A nanobody on a serine hydrolase: reading an interface one mutation at a time

The target is a serine hydrolase family protein from Geomicrobium, a member of a broad class of enzymes that use a reactive serine to cut chemical bonds. The sequence shown may be one domain of it.

Target sequence: MTKQVLFIHSAGPQNAHEGSDALKGSLVQQLGNDYEWMAPPMPFPEDPKYAQWKAVLDESFASMHDGVVLIGHSLGGSVLLKYLSEEKCHVSISALCLIASPFWGVADWRREDFVLCEDFGTRLPTIPHMYFYQSKDDDQVPDTHMVYYAEKIRSLNPRLLSGKDHLFQDGLPELVTDLKQLQ

The binder is a nanobody, a single antibody domain that mostly recognizes its target through three loops, CDR1, CDR2 and CDR3.

Starting nanobody: QVQLVESGGGSVQAGGSLRLSCAASGQTSSIGGMGWFRQAPGKEREGVAALRTWFGATYYADSVKGRFTVSLDNAKNTVYLQMNSLKPEDTALYYCAAARRSGESLFDPDKYDYWGQGTQVTVSA

A model of the two together, with the target as the first chain:
């Protein structure tokens, strides 16, 4: 039985080997044919606005079935969480995988349209498996952002890694293992 | 590396506008943050406006918020600072800076790897 995956890429250009391209390709290859992938190109990735990305999420979720796996890289994870905390989701989500996603509203991480409400953790739908993957050597998003998320989402499973930078260009086998263990 | 060249400085009357440009060249794909700093005579260099290039997030010093706008043109690898409603206290040498790491703070000059030579802005009463 094929599981659906919705993958939301990072901000910035998504050409070959840019942004989330290498990470997505590696995950598609390693997860294999048991997964049906949707990875929509998000609008204006070099100047992202939440409202525009939300509109694509509305369309994407309209075509999903119960048991979808959500994967968000960097800004894509931040946007998925905001969407899930603010919108009604009419499908069940079997797993949520967040990869190096910024926690907006702390220090000088200011973009009002990406900021989560104070109680966003209590507004999320029930998701039985939630993971956050962070590399200690990430030079774009400090690993403190994973801590901020873990304080708000009690069921979050943090995975602190090293040597992956921000883009995870050599892949993320830990995510593959986590998802395959749910089968 | 990265080379940064500022332009657009000059003299203007109070209430006027100027637009600064910072053209980036070299290995610009490694840049996670860009910012504008300024230094008036006898004062320390201070952050004015900055952006996280990967996220489109912008940040402004309280003294310029609502008057200045920072933006990025990715096609030209150029960062702009639109300065409106200029005041005499905005008079300073303005520097463009770029950082590979965008970390927790964009207004710490010690976190920036590359600097332009500066462009003078003078606002007369």
């Amino acid at each position: 039985m094929t599981k659906q995956v919705l993958f939301i890429h990072s901000a910035g250009p998504q050409n070959a080997h840019e942004g989330s391209d290498a990470l997505k390709g590696s995950l598609v290859q390693q997860l294999g044919n048991d997964y049906e992938w949707m990875a929509p190109p998000m609008p204006f990735p070099e100047d992202p606005k939440y409202a525009q990305w939300k509109a694509v999420l509305d369309e994407s979720f309209a075509s999903m079935h119960d048991g979808v796996v959500l994967i968000g890289h960097s800004l894509g994870g931040s946007v998925l969480l905001k969407y899930l905390s603010e919108e009604k989701c009419h499908v069940s989500i079997s797993a949520l995988c967040l990869i190096a996603s910024p926690f907006w509203g702390v220090a000088d991480w200011r973009r009002e349209d990406f900021v989560l409400c104070e109680d966003f953790g209590t507004r999320l739908p029930t998701i039985p498996h939630m993971y956050f993957y962070q590399s200690k050597d990430d030079d774009q998003v400090p690993d403190t952002h994973m801590v901020y998320y873990a304080e708000k989402i009690r069921s979050l499973n943090p995975r602190l890694l090293s040597g992956k930078d921000h883009l995870f260009q050599d892949g993320l086998p830990e995510l593959v293992t986590d998802l395959k263990q749910l089968q | 590396q990265v080379q940064l060249v500022e332009s657009g400085g000059g003299s203007v009357q109070a209430g006027g506008s100027l637009r600064l440009s910072c053209a980036a060249s070299g290995q610009t794909s490694s840049i996670g943050g860009m910012g504008w700093f300024r230094q008036a005579p006898g004062k320390e260099r201070e952050g004015v406006a900055a952006l996280r290039t990967w996220f489109g997030a912008t940040y402004y010093a309280d003294s310029v918020k609502g008057r200045f706008t920072v933006s990025l043109d990715n096609a030209k690898n150029t960062v702009y600072l639109q300065m409106n409603s200029l005041k005499p206290e905005d008079t300073a040498l303005y520097y463009c800076a770029a950082a590979r790491r965008s970390g927790e703070s964009l207004f710490d000059p010690d976190k920036y790897d590359y600097w332009g030579q500066g462009t003078q802005v003078t606002v007369s009463a």

Residues are numbered sequentially along each chain shown, not by an antibody scheme. Structures and outcomes alike are computed, with each effect read from how a structure prediction model scores the interface; nothing here is measured.

The modelled site on the target is built mostly from loops. It has a greasy, aromatic side, with Leu75, Pro102, Trp104, Trp109 and Val141, and a polar side that includes Asp108, Asp139, Gln140, Thr144, His145 and Tyr148. Ala11 and His166 sit there too, as do the charged residues Glu46, Asp47, Arg110 and Arg111. Each candidate below changes the working design, meaning the best one so far, and replaces it only if it is predicted to be better.

Is it true that S105Y plus L106R would leave binding to the target unaffected?

Prediction: No, binding would drop. The working design stays as it is. Both mutations sit in CDR3, where a small polar serine becomes a large aromatic tyrosine and a greasy leucine becomes a charged arginine. Neither the starting nanobody nor this candidate has a reliably modelled pose, so the contacts cannot say why, or which mutation matters more.

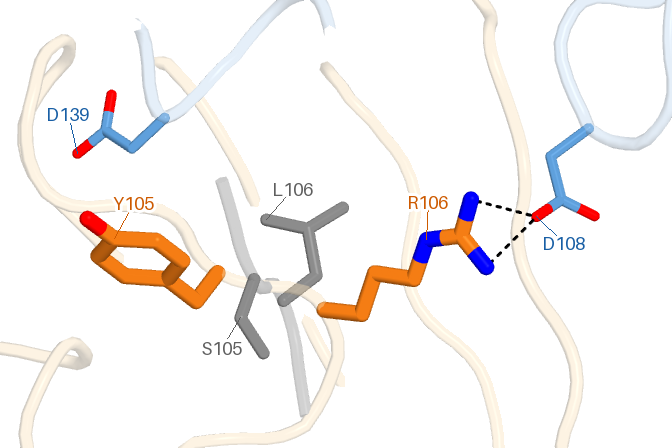
S105Y and L106R near target Asp108 and Asp139, with the old side chains in gray, the new ones in orange and the target's residues in blue; the old binder is laid onto the new pose. Throughout, dashed lines are the polar contacts of just the one model drawn; the text counts only contacts that most of the models share.

Would you kindly tell me whether the L106F, F107L variant is a gain or a loss for binding, in your view?

Prediction: Seemingly a loss. The working design is still the starting one. These neighbors in CDR3 in effect trade side chains, so the loop stays equally greasy while its shapes move. That may matter if leucine and phenylalanine are not interchangeable here, but again neither pose is reliable enough to test the idea.

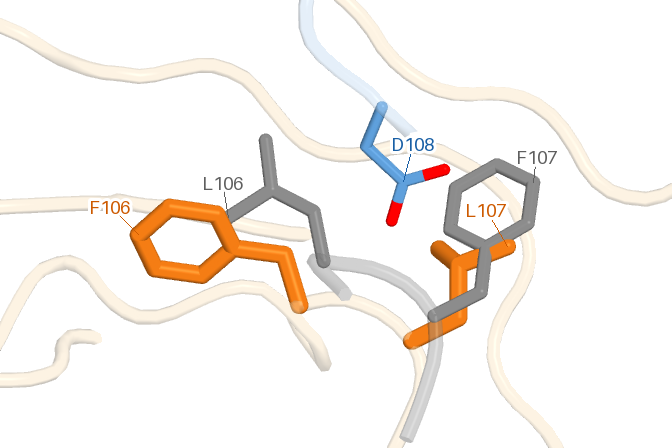
L106F and F107L in CDR3, drawn with target Asp108.

Does the R101N variant show enhanced affinity over the working design?

Prediction: No, diminished. Arg101 is kept. This single mutation in CDR3 replaces a long, positively charged side chain with a short, neutral one. The site includes the acidic target residue Asp139, so losing a positive charge is a plausible reason, though no dependable contacts exist on either side of the change to confirm it.

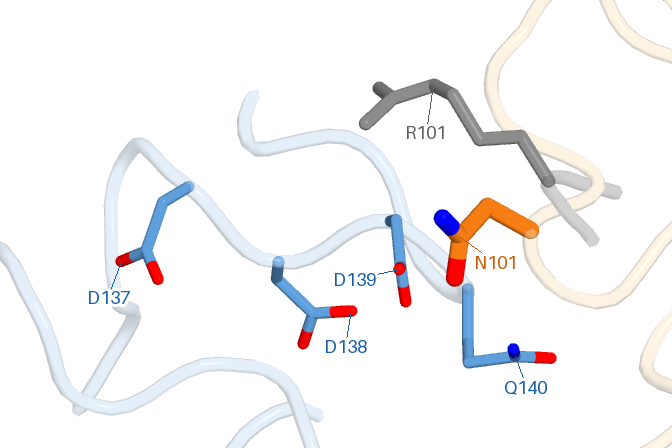
R101N in CDR3, drawn with target Asp137, Asp138, Asp139 and Gln140.

Is it true that W54L would leave binding to the target unaffected?

Prediction: No, binding would rise. W54L is carried forward. Position 54 is in CDR2, and the old tryptophan has no reliable contacts to compare. The new Leu54 lightly touches target Ala11, Gln140 and His166. A smaller greasy side chain probably settles more easily here than a bulky indole, and since this is a single mutation, the predicted gain belongs to it.

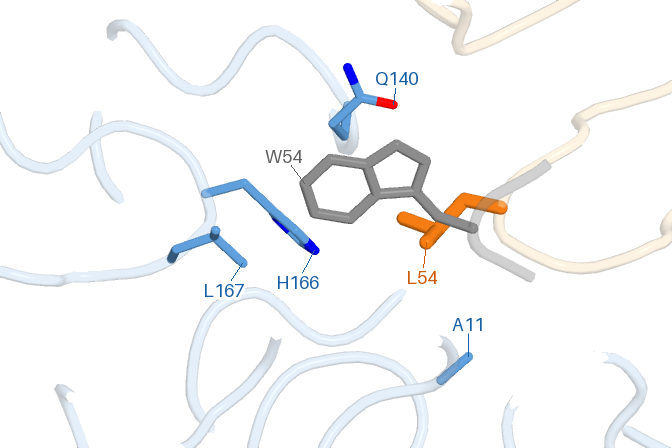
W54L in CDR2, drawn with target Ala11, Gln140, His166 and Leu167.

Would you kindly tell me whether the G32A variant is a gain or a loss for binding, in your view?

Prediction: Seemingly a gain, and a large one. G32A joins the working design. Residue 32 is in CDR1, and its own contacts hardly change: Gly32 grazes target Gln140, while Ala32 grazes both Asp139 and Gln140. More happens in CDR3. Ser102 now packs against target Gln140, Gly103's backbone hydrogen-bonds to target Trp109, and Glu104 pairs backbone to backbone with target Asp108. In exchange, Arg100 loses a backbone hydrogen bond to Gln140 and Arg101 loses its packing on Asp139. The added methyl may help mainly by letting CDR3 settle differently.

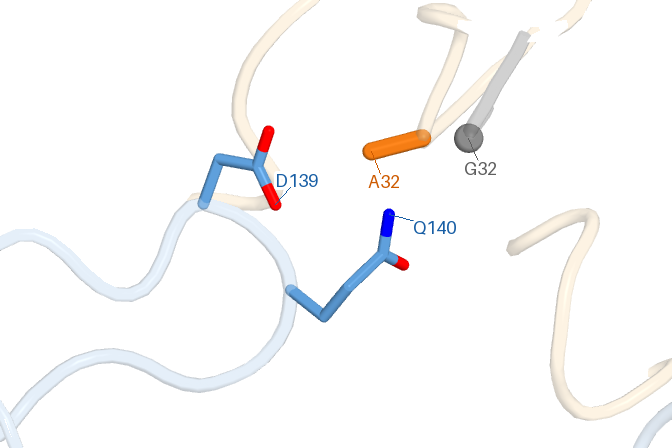
G32A in CDR1, drawn with target Asp139 and Gln140.

Does the G103D, S105G variant show enhanced affinity over the working design?

Prediction: No, strongly diminished. Gly103 and Ser105 stay. In the working design, Gly103 holds target Trp109 through its backbone, and the side chain of Ser105 hydrogen-bonds to target Asp108. The candidate has no reliable pose, so both contacts are gone from view. Glycine has no hydroxyl with which to replace serine's bond, which may be part of the loss, but the two mutations are not separated.

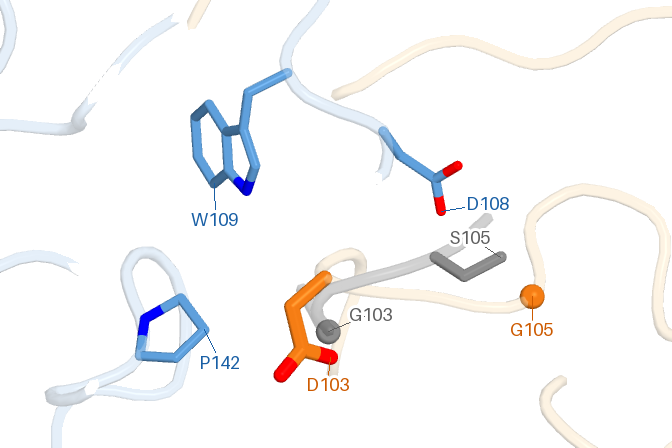
G103D and S105G in CDR3, drawn with target Asp108, Trp109 and Pro142.

Is it true that R52V would leave binding to the target unaffected?

Prediction: No, binding would drop, and steeply. Arg52 is kept. It lies in CDR2 and packs against target Trp109. With valine there, the model no longer settles on a dependable pose. Valine is short and uncharged, so it probably cannot cover the tryptophan as a long, positively charged arginine does. Only one residue changes, so the predicted loss is its own.

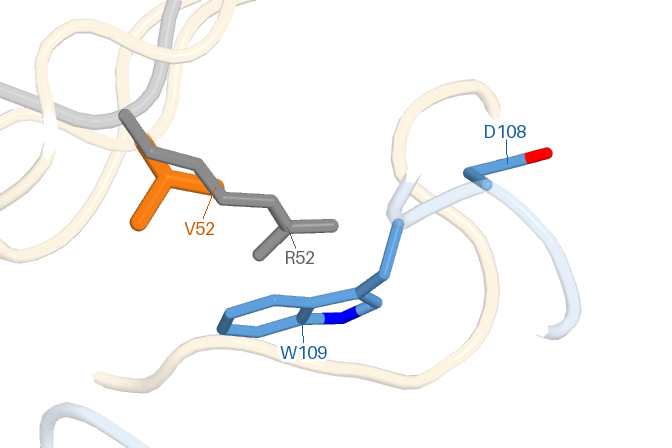
R52V in CDR2, drawn with target Asp108 and Trp109.

Would you kindly tell me whether the F55Y, A57L variant is a gain or a loss for binding, in your view?

Prediction: Seemingly a loss, and a large one. Phe55 and Ala57 remain. Both belong to CDR2 and face the target's greasy side. Phe55 packs on target Leu75, Pro102, Trp104, Trp109 and Val141; Tyr55 keeps most of these, trades Val141 for Ala11 and adds a hydrogen bond to Ser74. Ala57 packs on target Trp104 and Arg111, and Leu57 adds Trp109. Elsewhere, Arg101 gains packing on target Asp139 while Tyr59 loses its packing on Arg110. Such a list does not explain so large a fall. Extra bulk in an already close fit is one possibility.

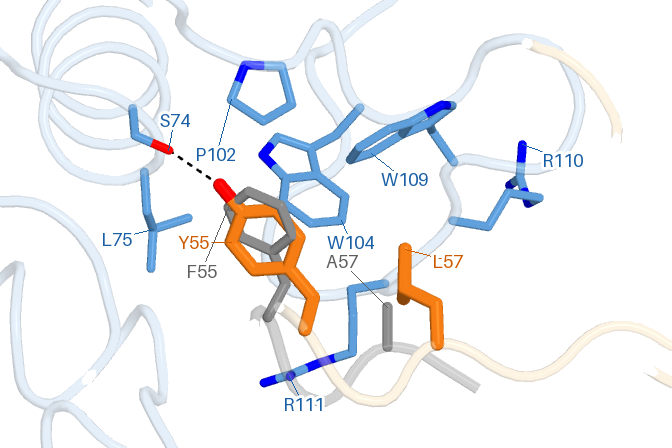
F55Y and A57L in CDR2, drawn with target Ser74, Leu75, Pro102, Trp104, Trp109, Arg110 and Arg111.

Does the R101K, E104D variant show enhanced affinity over the working design?

Prediction: Yes, enhanced. Both CDR3 mutations are carried forward. Arg101 only grazes target Asp137 and Asp139, whereas Lys101 packs on Asp139 and keeps the positive charge. Glu104 pairs with target Asp108 through the backbone and hydrogen-bonds to Thr144. Asp104 keeps the backbone pairing, gives up Thr144, packs on Ala107 and hydrogen-bonds to Trp109, His145 and Tyr148. Arg52 also gains a hydrogen bond to the backbone of Asp108. The shorter acid may simply suit this polar pocket better, but the shares of the two mutations are unknown.

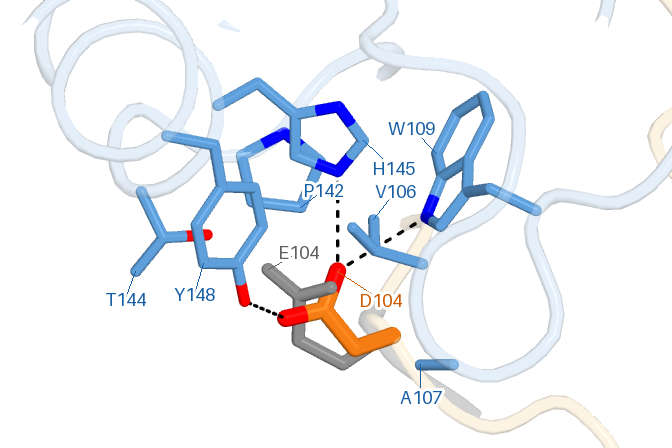
E104D in CDR3, drawn with target Val106, Ala107, Trp109, Pro142, Thr144, His145 and Tyr148.

Is it true that L54G plus S102W would leave binding to the target unaffected?

Prediction: No, binding would drop by a large margin. Leu54 and Ser102 are kept. Leu54, in CDR2, packs on target Gln140. Ser102, in CDR3, does more: it pairs backbone to backbone with target Asp139, hydrogen-bonds through its side chain to the backbone of Gln140 and packs on Gln140 as well. None of this can be seen in the candidate, whose pose is unreliable. Tryptophan may be too large for serine's close-fitting place, while glycine offers no side chain to pack; the pair leaves their shares open.

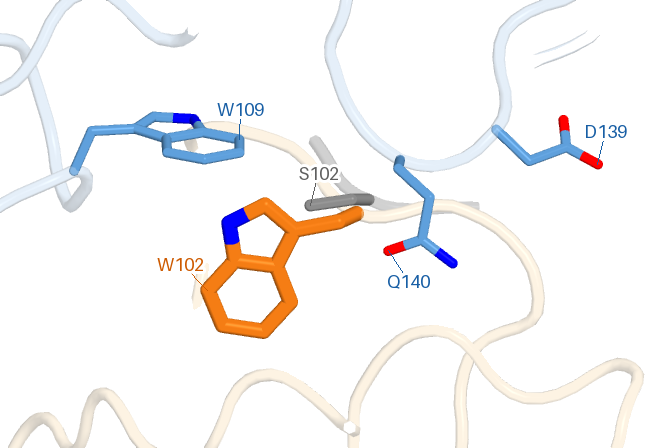
S102W in CDR3, with the variant laid onto the earlier design's pose, drawn with target Trp109, Asp139 and Gln140.

Would you kindly tell me whether the A32N, G103M variant is a gain or a loss for binding, in your view?

Prediction: Seemingly a loss. Ala32 and Gly103 stay. On contacts alone, position 32 improves: Asn32 hydrogen-bonds to the backbone of target Asp139 and packs on Gln140, where Ala32 only grazes both. At position 103, the backbone hydrogen bond to target Trp109 gives way to a light touch from methionine. That long side chain may crowd a spot where glycine has none, though the paired result cannot prove it.

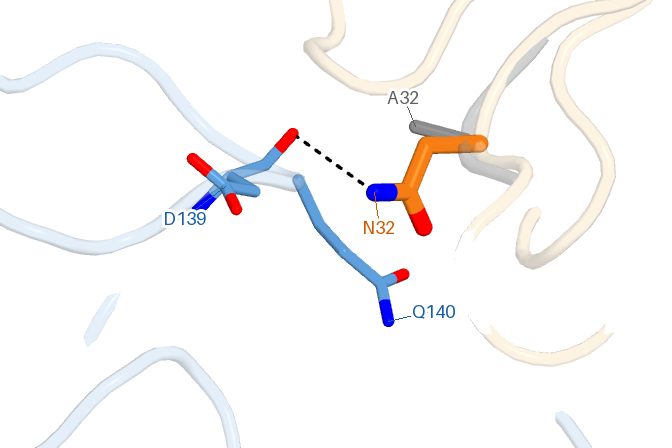
A32N in CDR1, drawn with target Asp139 and Gln140.

Does the D104V variant show enhanced affinity over the working design?

Prediction: No, greatly diminished. Asp104 is kept. It packs on target Ala107, pairs through its backbone with Asp108 and hydrogen-bonds to Trp109, His145 and Tyr148. Valine's side chain can form no hydrogen bonds and carries no charge, which is the likely reason that the model loses its dependable pose. This is a single mutation, so the result speaks directly for the acid.

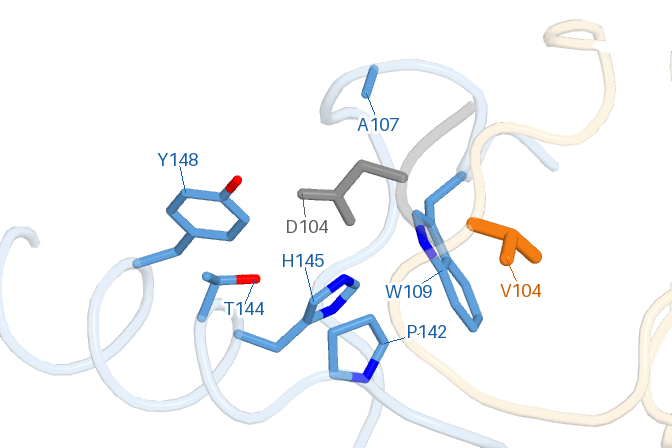
D104V in CDR3, with the variant laid onto the earlier design's pose, drawn with target Ala107, Trp109, Pro142, Thr144, His145 and Tyr148.

Is it true that A32S plus G56A would leave binding to the target unaffected?

Prediction: No, binding would rise. Both mutations are carried forward. Ser32, in CDR1, packs on target Gln140, where Ala32 only grazes it and Asp139. Ala56, in CDR2, lightly touches target Glu46, Asp47 and Arg111, where Gly56 reaches only Arg111. Leu54 also gains packing on target Ala11, and Arg100 forms a salt bridge with Asp139. Small additions seem to fit at these two positions, though neither is tested alone.

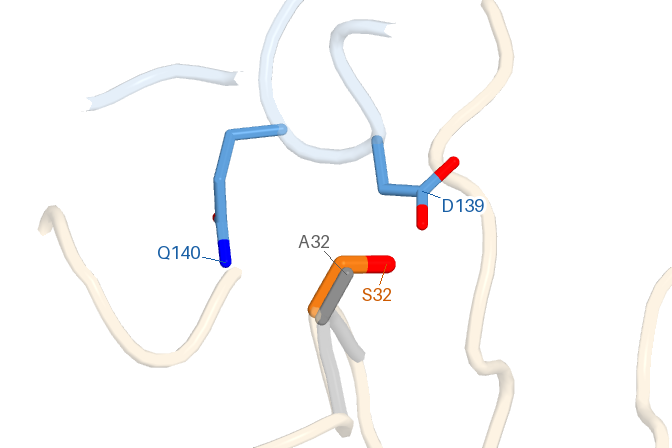
A32S in CDR1, drawn with target Asp139 and Gln140.

Would you kindly tell me whether the R52Y, L54I variant is a gain or a loss for binding, in your view?

Prediction: Seemingly a loss, and a large one. Arg52 and Leu54 stay. Arg52 hydrogen-bonds to the backbone of target Asp108 and packs on Trp109, while Leu54 packs on Ala11 and Gln140. The candidate shows no reliable contacts at either position. Tyrosine is aromatic but lacks arginine's positive charge, and R52V has already shown a steep predicted loss here. What L54I contributes remains unclear.

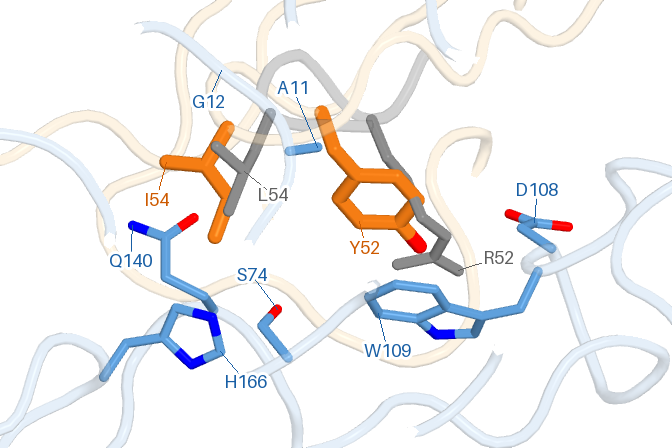
R52Y and L54I in CDR2, drawn with target Ala11, Gly12, Ser74, Asp108, Trp109, Gln140 and His166.

Does the G103S, P109L variant show enhanced affinity over the working design?

Prediction: Yes, enhanced. Both CDR3 mutations are carried forward, although the contacts do not explain the gain. Ser103 lightly touches target Trp109 and Pro142 but loses glycine's backbone hydrogen bond to Trp109, and Arg52 loses its bond to the backbone of Asp108. Residue 109 has no lasting contact with the target before or after. Proline restrains a backbone more than leucine does, so a change in the loop's shape is possible.

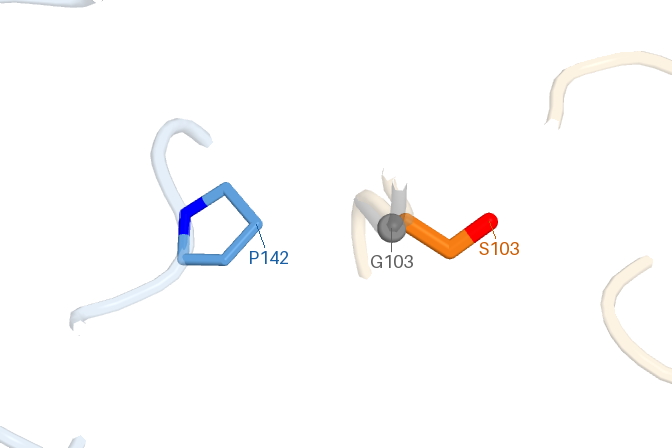
G103S in CDR3, drawn with target Pro142.

Is it true that S32Y plus L54S would leave binding to the target unaffected?

Prediction: No, binding would drop. Ser32 and Leu54 are kept. Tyr32 packs on target Asp139 and Gln140, more firmly than serine's light touch. Ser54 hydrogen-bonds to Gln140 but gives up leucine's packing on Ala11 and Gln140. Arg52 regains its bond to the backbone of Asp108, while Phe55 loses a backbone hydrogen bond to Arg111 and framework residue Asn74 loses one to Glu46. Swapping a greasy side chain for a small polar one may cost more than the new bond returns, but the two mutations come together.

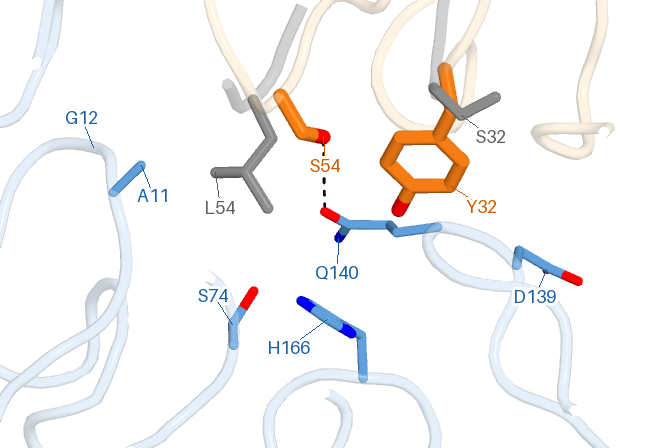
S32Y and L54S, drawn with target Ala11, Gly12, Ser74, Asp139, Gln140 and His166.

The best design overall is therefore the one that carries G32S (reached by way of alanine), W54L, G56A, R101K, G103S, E104D and P109L. It is predicted to be far better than the starting nanobody, and its modelled interface is confident.

Final nanobody: QVQLVESGGGSVQAGGSLRLSCAASGQTSSISGMGWFRQAPGKEREGVAALRTLFAATYYADSVKGRFTVSLDNAKNTVYLQMNSLKPEDTALYYCAAARKSSDSLFDLDKYDYWGQGTQVTVSA

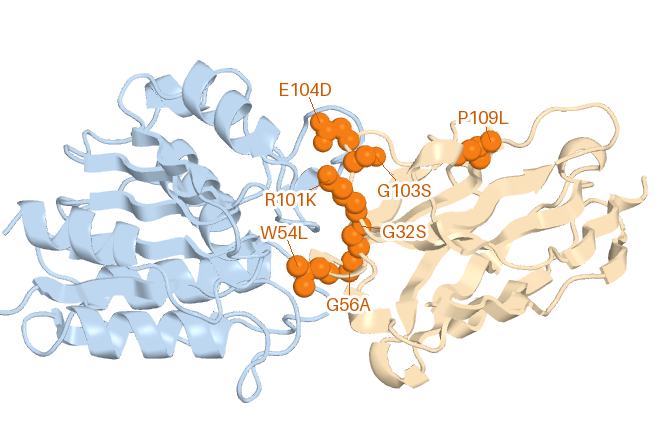
The whole final complex, with the target in pale blue, the binder in pale orange and the side chains that differ from the start as orange spheres.

What does this target want from a binder? In CDR2, the predictions favor a long, positively charged arginine at 52 against target Trp109; valine alone fails there, and tyrosine fails in a pair. They favor leucine at 54, clearly over tryptophan and, less certainly, over glycine, isoleucine and serine. Phe55 and Ala57 fill the greasy side around target Trp104, and the one attempt to enlarge both is predicted to be costly.

In CDR3, the acid at 104 is the clearest polar anchor. Valine is a poor substitute, while the preference for aspartate over glutamate rests on a paired result. Ser102 is best left small and able to hydrogen-bond, and Ser105 and Leu106 are best left alone, although their evidence also comes from pairs. At 101, a positive charge looks better than neutral asparagine. Position 103 accepts glycine or serine, whereas aspartate and methionine appear only in losing pairs.

In CDR1, small side chains at 32 are favored. Asparagine and tyrosine both gain contacts there, yet their candidates fall, a reminder that more contacts do not guarantee a better predicted binder.